# Nanobody design against an HTH arsR-type domain-containing protein

Target sequence: MPSEPIDPDRVDRAVAGLGDRATVREWAERFAILADPSRLTLLVCIHYAEEICVSDLASAAGMSDTAVSQALRLLRVHGLVTGRRSGRVVRYRLADATVHDLIHHVRPHPGTGPHHHHEG

Starting nanobody (VHH) sequence: ELQLVESGGGLVQAGGSLTVSCAASGFTFSSRAMGWSRQAPGKERELVAGIFSDGDADYADTVKGRFTISRDNAKNTLYLQMNSLKPEDTAMYYCARLGLNLFRGSFYPEYWGQGTQVTVSG

The predicted pose of the binder on its target:
């Protein structure tokens, strides 16, 4: 066994804070998926659009349809988005409440940057 | 303690039908893409069908039109209905939880069960 801890009470609190270790693994997987600017951009776009198809999402994000489709497949594999088919079109929405809340903490600044005035 | 337990395999005549199923536990089944892979004797493992949490499905060309993947998220159960079976479909069939290879854009099994044997005789 390892040596006795210097601060056993702090070790106990740290262990208690871990809780269910499966939760830490699931969040590590989510962070790995979220650690990409393109995928975050898509999630933000989907959030504010509520529901959006691939071609419109590609227009909004400034990405090719192929790149968006590929990114959405990954997000969909992990349940971060779901698709709803309506005729020939699939529309995507956010599917994870925790990721929804995380996006609010990362909040893009609406209308960032200085605007120019022509004052008389 | 992720578990995937396949069942329903057996011996079937060519042209026949068989359904295999998979009971899943130890993860949030309803949010994950799932699939079926198979390994025939002397061949590499091949993914034959995948299904997203929302029910949208994709198939290998070798089984398209003959096999149907489905899921019951309330029962944490995955199914593969196999129709018009051929001797070439003889394989061990594995239930899998799927990941995605970002560079290839292809599904891959992250975890799989022990498999269930399907044998198709002429």
């Amino acid at each position: 066994m390892p040596s006795e801890p210097i601060d056993p009470d702090r070790v106990d609190r740290a262990v208690a804070g871990l809780g269910d270790r499966a939760t830490v693994r699931e969040w590590a997987e989510r962070f790995a998926i979220l650690a990409d600017p393109s995928r975050l951009t898509l999630l933000v776009c989907i959030h504010y659009a509520e529901e959006i198809c691939v071609s419109d999402l590609a227009s909004a994000a400034g990405m090719s349809d192929t790149a968006v489709s590929q990114a959405l497949r990954l997000l969909r594999v992990h349940g971060l988005v779901t698709g709803r088919r309506s005729g020939r079109v699939v529309r995507y929405r956010l599917a994870d409440a925790t990721v929804h809340d995380l996006i609010h903490h990362v909040r893009p600044h609406p209308g960032t940057g200085p605007h120019h005035h022509h004052e008389g | 303690e992720l578990q995937l337990v396949e069942s329903g395999g057996g011996l079937v005549q060519a042209g026949g039908s068989l359904t295999v199923s998979c009971a899943a536990s130890g993860f949030t089944f309803s949010s994950r893409a799932m699939g079926w892979s198979r390994q025939a004797p002397g061949k590499e493992r091949e993914l034959v069908a995948g299904i997203f949490s929302d029910g949208d499905a994709d198939y290998a060309d070798t089984v398209k039109g003959r096999f149907t993947i489905s899921r019951d998220n309330a029962k944490n159960t995955l199914y593969l209905q196999m129709n018009s079976l051929k001797p070439e479909d003889t394989a061990m069939y594995y239930c899998a939880r799927l990941g995605l290879n970002l560079f290839r854009g292809s599904f891959y099994p992250e975890y799989w069960g022990q498999g269930t044997q399907v044998t198709v005789s002429g």

The site on this HTH arsR-type domain-containing protein is mostly helical. Target residues Gln70 to His78 form its center, with nonpolar Leu74 and Val77 alongside Arg73 and Arg76. Gly79 leads toward a strand bearing Thr82, Gly83 and Arg85, while another helical stretch supplies Glu26, Glu29 and Arg30.

Structures and effects on binding are all computed, not measured. Each variant is made from, and compared with, the running best, initially the starting nanobody. Numbering is sequential along each chain and follows no antibody scheme.

## CDR1 and the surroundings of target Val77

Binder Ser31, in CDR1, forms a backbone-to-backbone hydrogen bond with target Gly79. What does S31I do?

Result: Predicted binding is essentially unchanged, and Ser31 stays. Isoleucine keeps the bond, which probably depends little on the side chain.

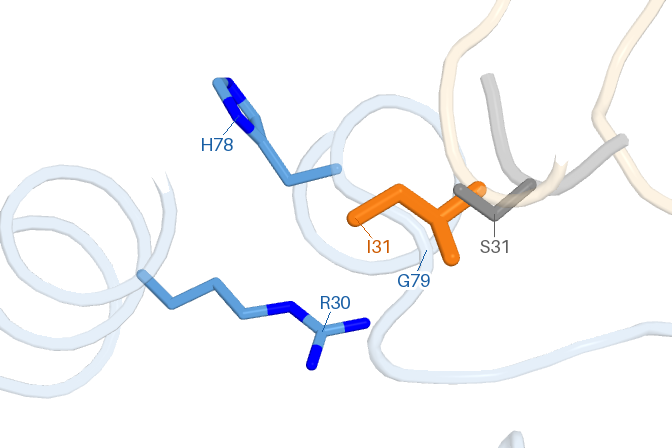
S31I near target Arg30, His78 and Gly79, with the old side chain gray, the new one orange and target residues blue. Dashes in these pictures mark polar contacts in a single prediction; a bond that most other predictions lack is treated as absent in the text.

Binder Leu98, in CDR3, grazes target Val77. How does L98R fare?

Result: Predicted binding is greatly reduced, and the complex cannot be modelled reliably. Arginine's length or charge may be hard to accommodate here.

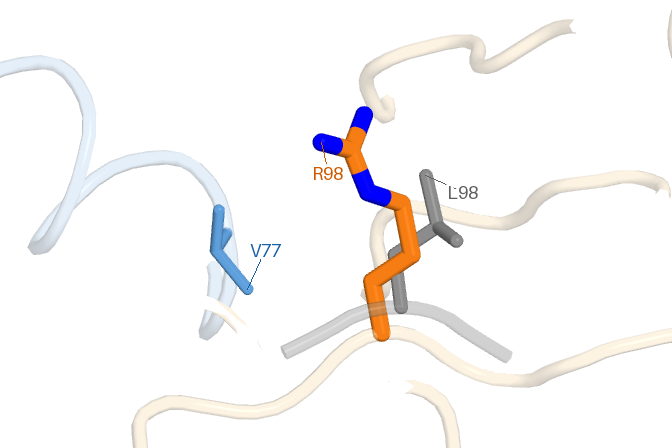
L98R beside target Val77.

What if L98F puts an aromatic ring at that same light contact with target Val77?

Result: This too is strongly disfavored by the calculation, with no dependable structure. Since an uncharged replacement also suffers, leucine's size and shape may be what matters.

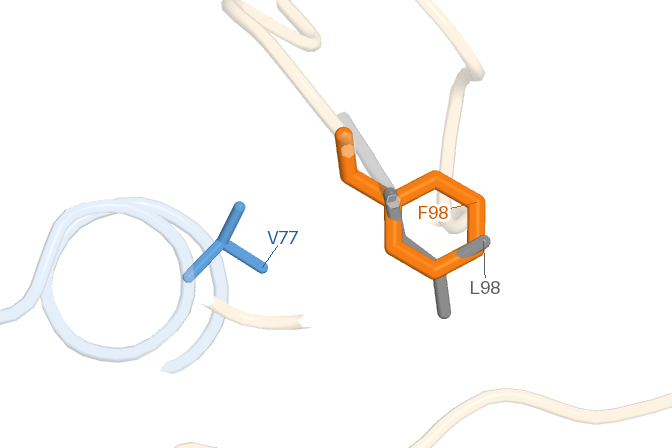
L98F beside target Val77.

Binder Ala33, Phe52 and Phe107 all rest against target Val77. Ala33 also bonds to its backbone, while Phe52 meets target Arg76 and Phe107 target Arg73. What follows from A33V+F52I+F107Y?

Result: The variant is predicted to bind far more weakly, and its placement is uncertain. The fit around Val77 may be disturbed, but no single mutation can be blamed.

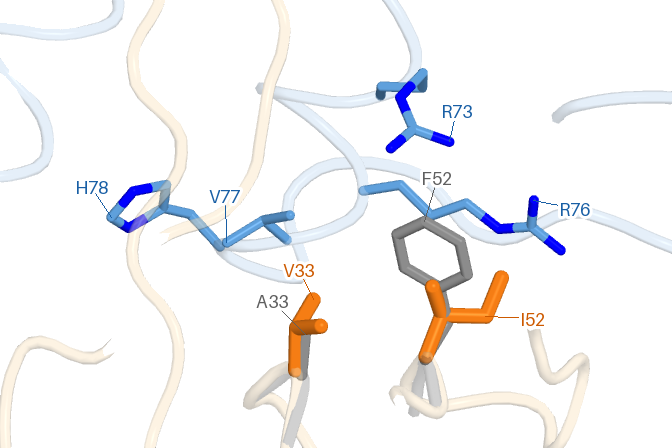
F52I and A33V near target Arg76 and Val77, with the variant laid onto the earlier design's pose.

Binder Thr28 brushes target Glu26, Phe52 covers target Arg76 and Val77, and Asp56 forms salt bridges with target Arg76 and Arg85. What does T28E+F52R+D56F do?

Result: It is predicted to impair binding severely, leaving no trustworthy pose. Removing an acid and adding an arginine plausibly suits this positive patch poorly.

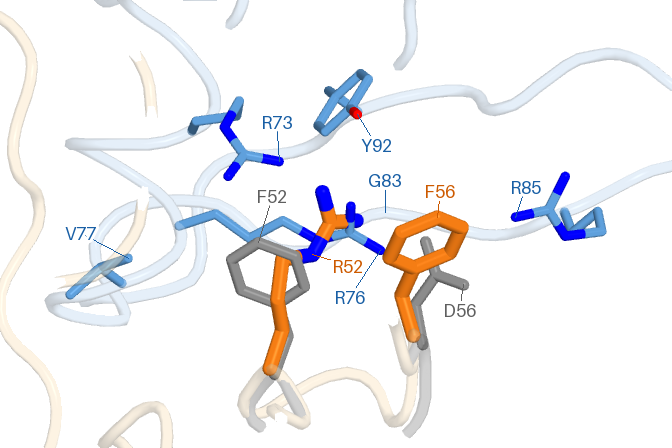
F52R and D56F near target Arg76, Val77 and Arg85, superimposed on the earlier design's pose.

Binder Ser31 bonds to target Gly79, Phe103 skims target Gln70, and Phe107 lies against target Arg73 and Val77. How does S31R+F103R+F107L compare?

Result: Predicted binding is improved, and this becomes the running best. Arg31 keeps the backbone bond and gains a salt bridge with target Asp96, though it approaches the like charge of target Arg30. Arg103 has no stable contact, and Leu107 only grazes Arg73 and Val77. The new bridge may help, but its contribution is not isolated.

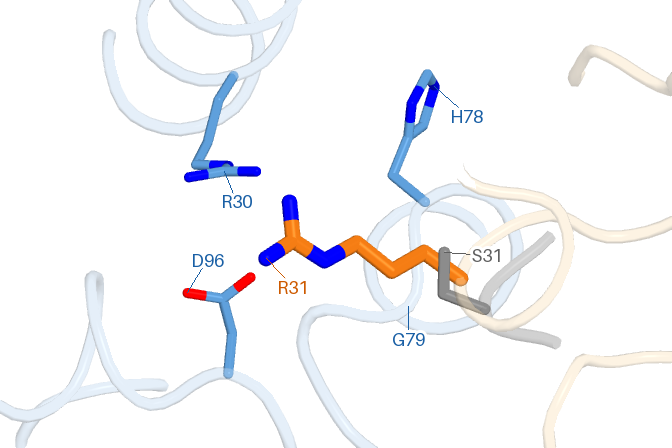
S31R near target Arg30, Gly79 and Asp96.

## CDR2 and the charged flanks

In the running best, binder Phe52 contacts target Arg73, Arg76 and Val77, Arg97 pairs with target Glu29, and Gly99 just reaches Val77. What is the effect of F52V+R97K+G99S?

Result: The calculation strongly disfavors it and yields no reliable complex. Valine offers less packing surface and lysine may pair differently from arginine, though neither explanation is tested alone.

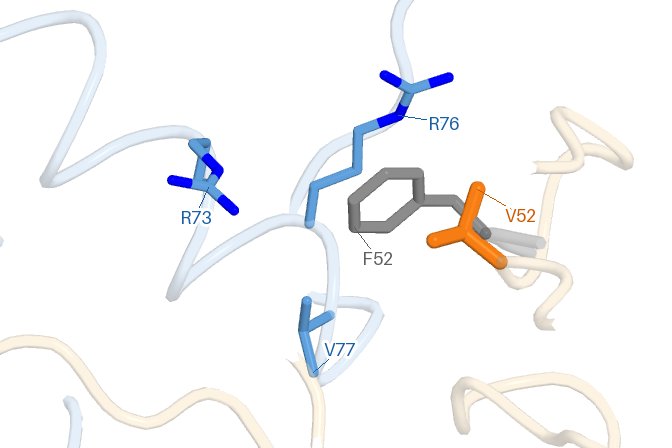
F52V beside target Arg73, Arg76 and Val77.

Binder Asp54 forms a salt bridge with target Arg76, touches Thr82 and bonds to the Gly83 backbone. Binder Gly99 and Leu107 lightly touch target Val77, the latter also Arg73. What happens with D54S+G99F+L107E?

Result: Predicted binding is sharply reduced, and the new contacts are uncertain. Loss of the Asp54 charge or crowding near Val77 could be responsible.

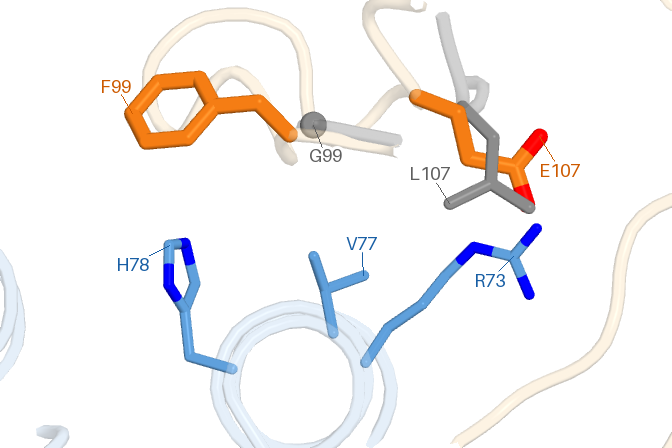
G99F and L107E near target Arg73, Val77 and His78, overlaid on the earlier design's pose.

Binder Arg32 and Arg97 both pair with target Glu29, and binder Asp56 with target Arg76. Arg32 also bonds to the target's Val77 backbone and leans on His78. How does R32D+D56E+R97K fare?

Result: It is predicted to bind much more weakly, without a well-defined pose. Two mutations preserve charge, but R32D could turn attraction to Glu29 into repulsion.

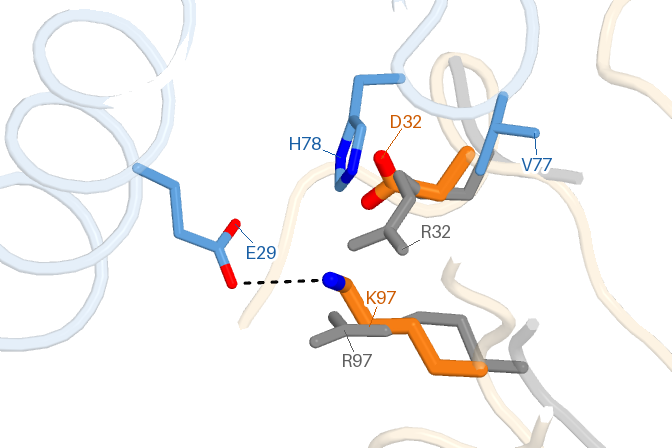
R32D and R97K near target Glu29, Val77 and His78.

## CDR3 and CDR1 along the target helices

Binder Leu100 sits against target Arg73 and Leu74. What does L100Y do?

Result: The mutation is predicted to improve binding and joins the running best. Tyr100 keeps both contacts, extends over target Gln70 and Val77, and hydrogen-bonds to Gln70. Binder Leu102 now reaches Gln70 too, while binder Gly105 loses a backbone bond to Arg73. The broad ring probably covers this helix face better.

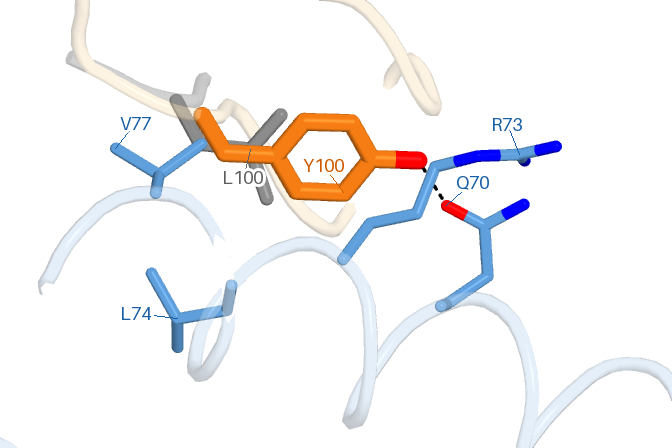
L100Y beside target Gln70, Arg73, Leu74 and Val77.

Binder Phe27 and Gly99 make glancing contacts with target Glu26 and Val77, respectively, and Phe52 rests on target Arg76 and Val77. What comes of F27N+F52W+G99F?

Result: Predicted binding is greatly reduced. Asn27 brushes target Thr23, Trp52 keeps the old partners, and Phe99 meets target His78. Binder Arg32 gains a bond to His78, but Thr28 loses its backbone bond to Glu26 and Asp56 its packing against Arg76. These mixed changes do not clearly explain so large a drop.

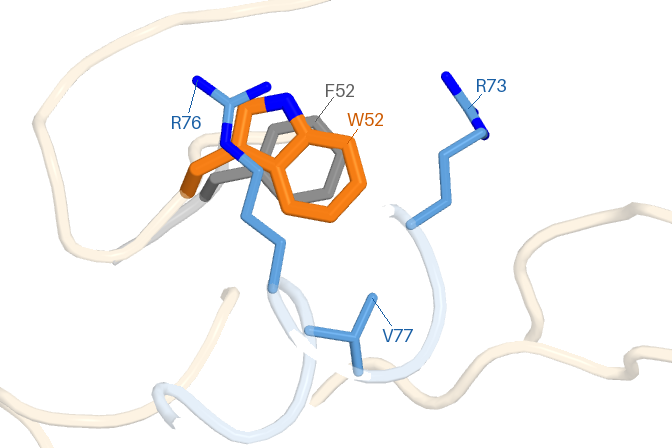
F52W beside target Arg73, Arg76 and Val77.

Binder Phe27 grazes target Glu26, and Thr28 hydrogen-bonds to it through both backbone and side chain. With Phe52 still on target Arg76 and Val77, what does F27K+T28K+F52A do?

Result: The variant is heavily disfavored by the calculation. Lys27 finds no steady partner, Lys28 pairs with Glu26 but nears target Arg30, and Ala52 scarcely reaches Arg76. Binder Arg32 and Leu107 gain contacts, while Arg31 loses its bond to target Gly79 and Tyr100 and Leu102 lose some packing. The new salt bridge apparently cannot offset the wider loosening.

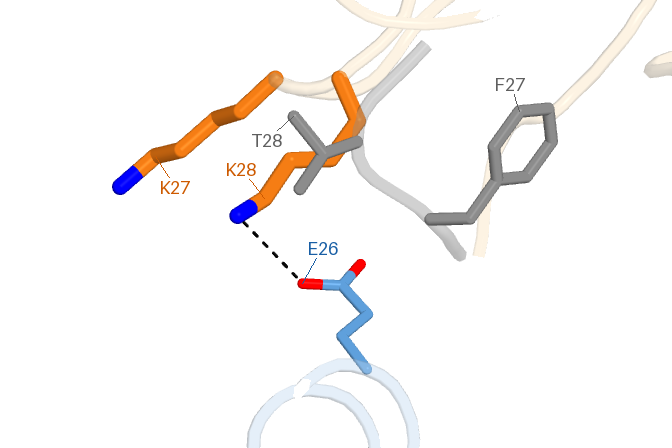
T28K and F27K beside target Glu26.

Binder Thr28 bonds to target Glu26, Arg32 engages target Glu29, Val77 and His78, and Tyr100 spans the helix from Gln70 to Val77. How does T28H+R32K+Y100E compare?

Result: It is predicted to impair binding greatly, and no clear arrangement emerges. Glutamate probably cannot replace the ring's packing, and lysine may not reproduce arginine's hydrogen bonds.

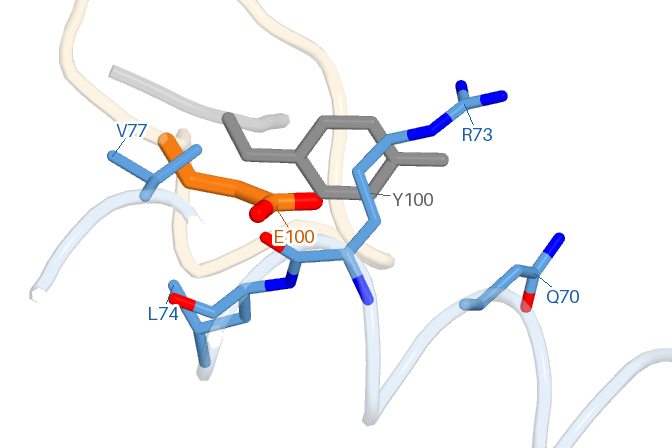
Y100E beside target Gln70, Arg73, Leu74 and Val77.

Binder Tyr100 both packs along the helix and hydrogen-bonds to target Gln70. What happens when Y100F removes its hydroxyl?

Result: Predicted binding is about the same, so Tyr100 stays. Phe100 lies against target Gln70, Arg73 and Leu74 without the hydrogen bond or the Val77 packing, suggesting that the ring matters more than the hydroxyl.

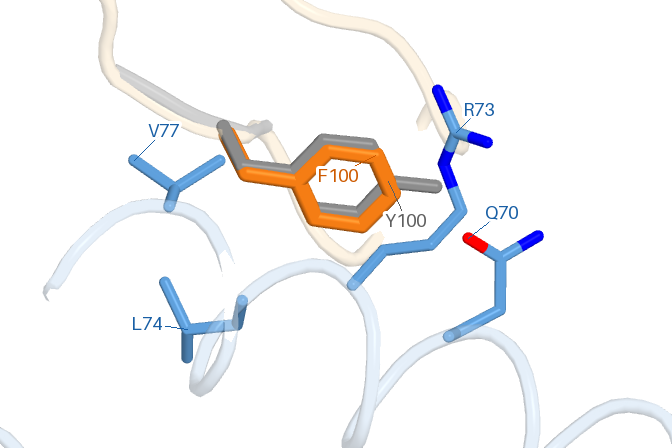
Y100F beside target Gln70, Arg73, Leu74 and Val77.

## The rim and center of the interface

Binder Arg31 engages target Gly79 and Asp96, Arg32 holds target Glu29, Val77 and His78, and Leu102 touches target Gln70 and Leu74. What does R31V+R32L+L102W do?

Result: The variant is predicted to bind far more weakly and cannot be placed with confidence. Leucine cannot make the polar side-chain contacts of Arg32, a plausible cause, though tryptophan's bulk may contribute.

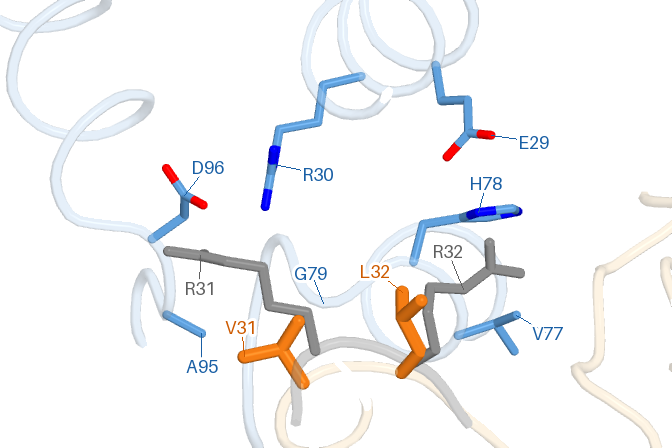
R31V and R32L near target Glu29, His78, Gly79 and Asp96.

Binder Arg31 bonds to target Gly79 and pairs with Asp96, close to target Arg30. Binder Asp58 and Asn101 have no steady target contacts. How does R31I+D58E+N101S fare?

Result: It is favored by the calculation and becomes the running best. Ile31 retains the backbone bond while shedding both charge interactions, Glu58 forms a salt bridge with target Arg73, and Ser101 remains without a stable partner. Glutamate's extra reach may help, as may relief of repulsion from Arg30, but the effects cannot be separated.

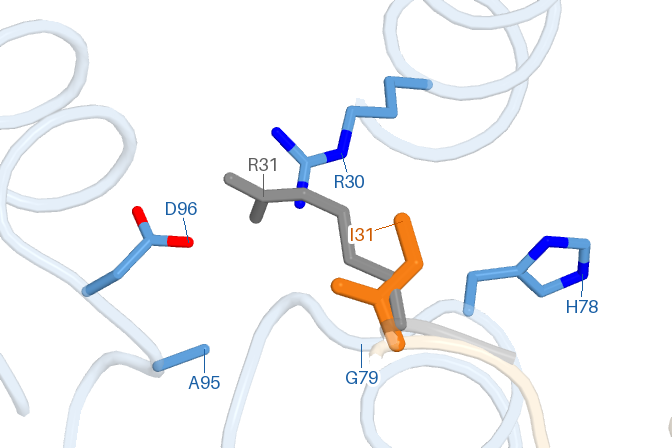
R31I near target Arg30, Gly79 and Asp96.

Binder Tyr100 still covers target Gln70, Arg73, Leu74 and Val77. What is the effect of Y100I?

Result: Predicted binding is sharply reduced. Ile100 keeps the other partners, but both it and binder Leu102 lose Gln70, although binder Gly105 regains its bond to Arg73. A shorter, branched side chain seems unable to span the surface that a ring covers.

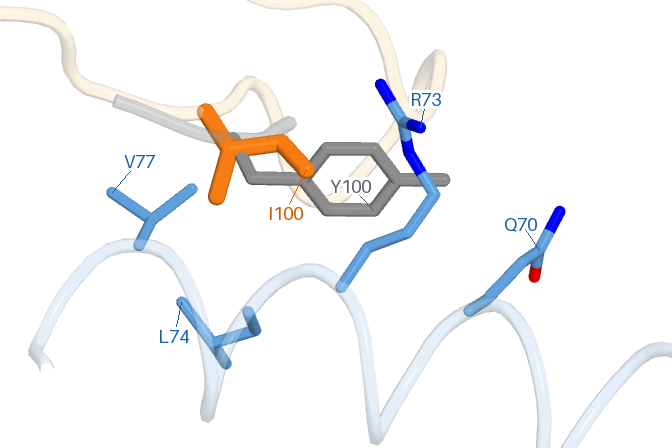
Y100I beside target Gln70, Arg73, Leu74 and Val77.

Binder Arg32 contacts target Glu29, Val77 and His78, Phe52 meets target Arg76 and Val77, and Tyr100 lies along the Gln70 helix. What follows from R32S+F52W+Y100W?

Result: The combination is predicted to impair binding severely. Trp100 preserves tyrosine's contacts and Trp52 adds target Arg73, but Ser32 has no steady partner. Binder Ile31 and Ala33 lose their backbone bonds, and Asp56 its packing against Arg76. CDR1 appears to loosen, whether through losing Arg32 or accommodating larger rings.

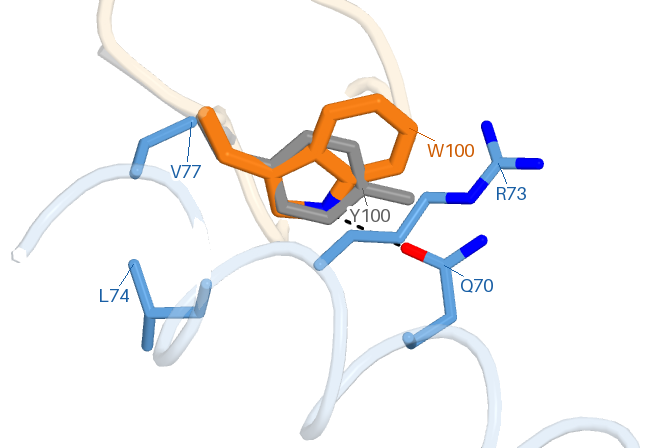
Y100W beside target Gln70, Arg73, Leu74 and Val77.

## The whole interface

The overall best carries S31I+D58E+L100Y+N101S+F103R+F107L and is predicted to bind far more tightly than the starting nanobody, with a confidently modelled interface.

Its sequence: ELQLVESGGGLVQAGGSLTVSCAASGFTFSIRAMGWSRQAPGKERELVAGIFSDGDAEYADTVKGRFTISRDNAKNTLYLQMNSLKPEDTAMYYCARLGYSLRRGSLYPEYWGQGTQVTVSG

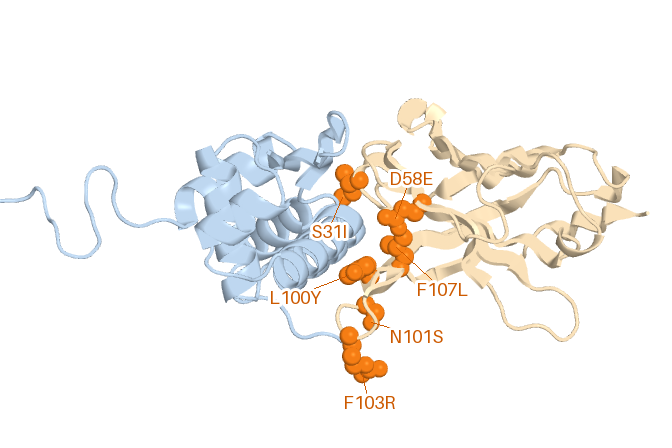
The whole final complex, with the target pale blue, the binder pale orange and side chains that differ from the start as orange spheres.

The predictions favor a binder that covers the helix around target Val77 and matches the surrounding charges. For packing, they favor tyrosine or phenylalanine at binder position 100, supported by Phe52, Leu102 and a small Ala33. Acidic binder residues Asp54, Asp56 and Glu58 meet the target's Arg73, Arg76 and Arg85 patch, while binder Arg32 and Arg97 pair with target Glu29. CDR1 adds hydrogen bonds from Thr28 and from the backbone at positions 31 and 33, with the side chain at 31 fairly free to vary.

The calculations disfavor arginine or phenylalanine at binder position 98 and isoleucine at 100. Every variant replacing binder Arg32, Phe52 or Gly99 is also strongly disfavored, though that warning rests on combined mutations alone.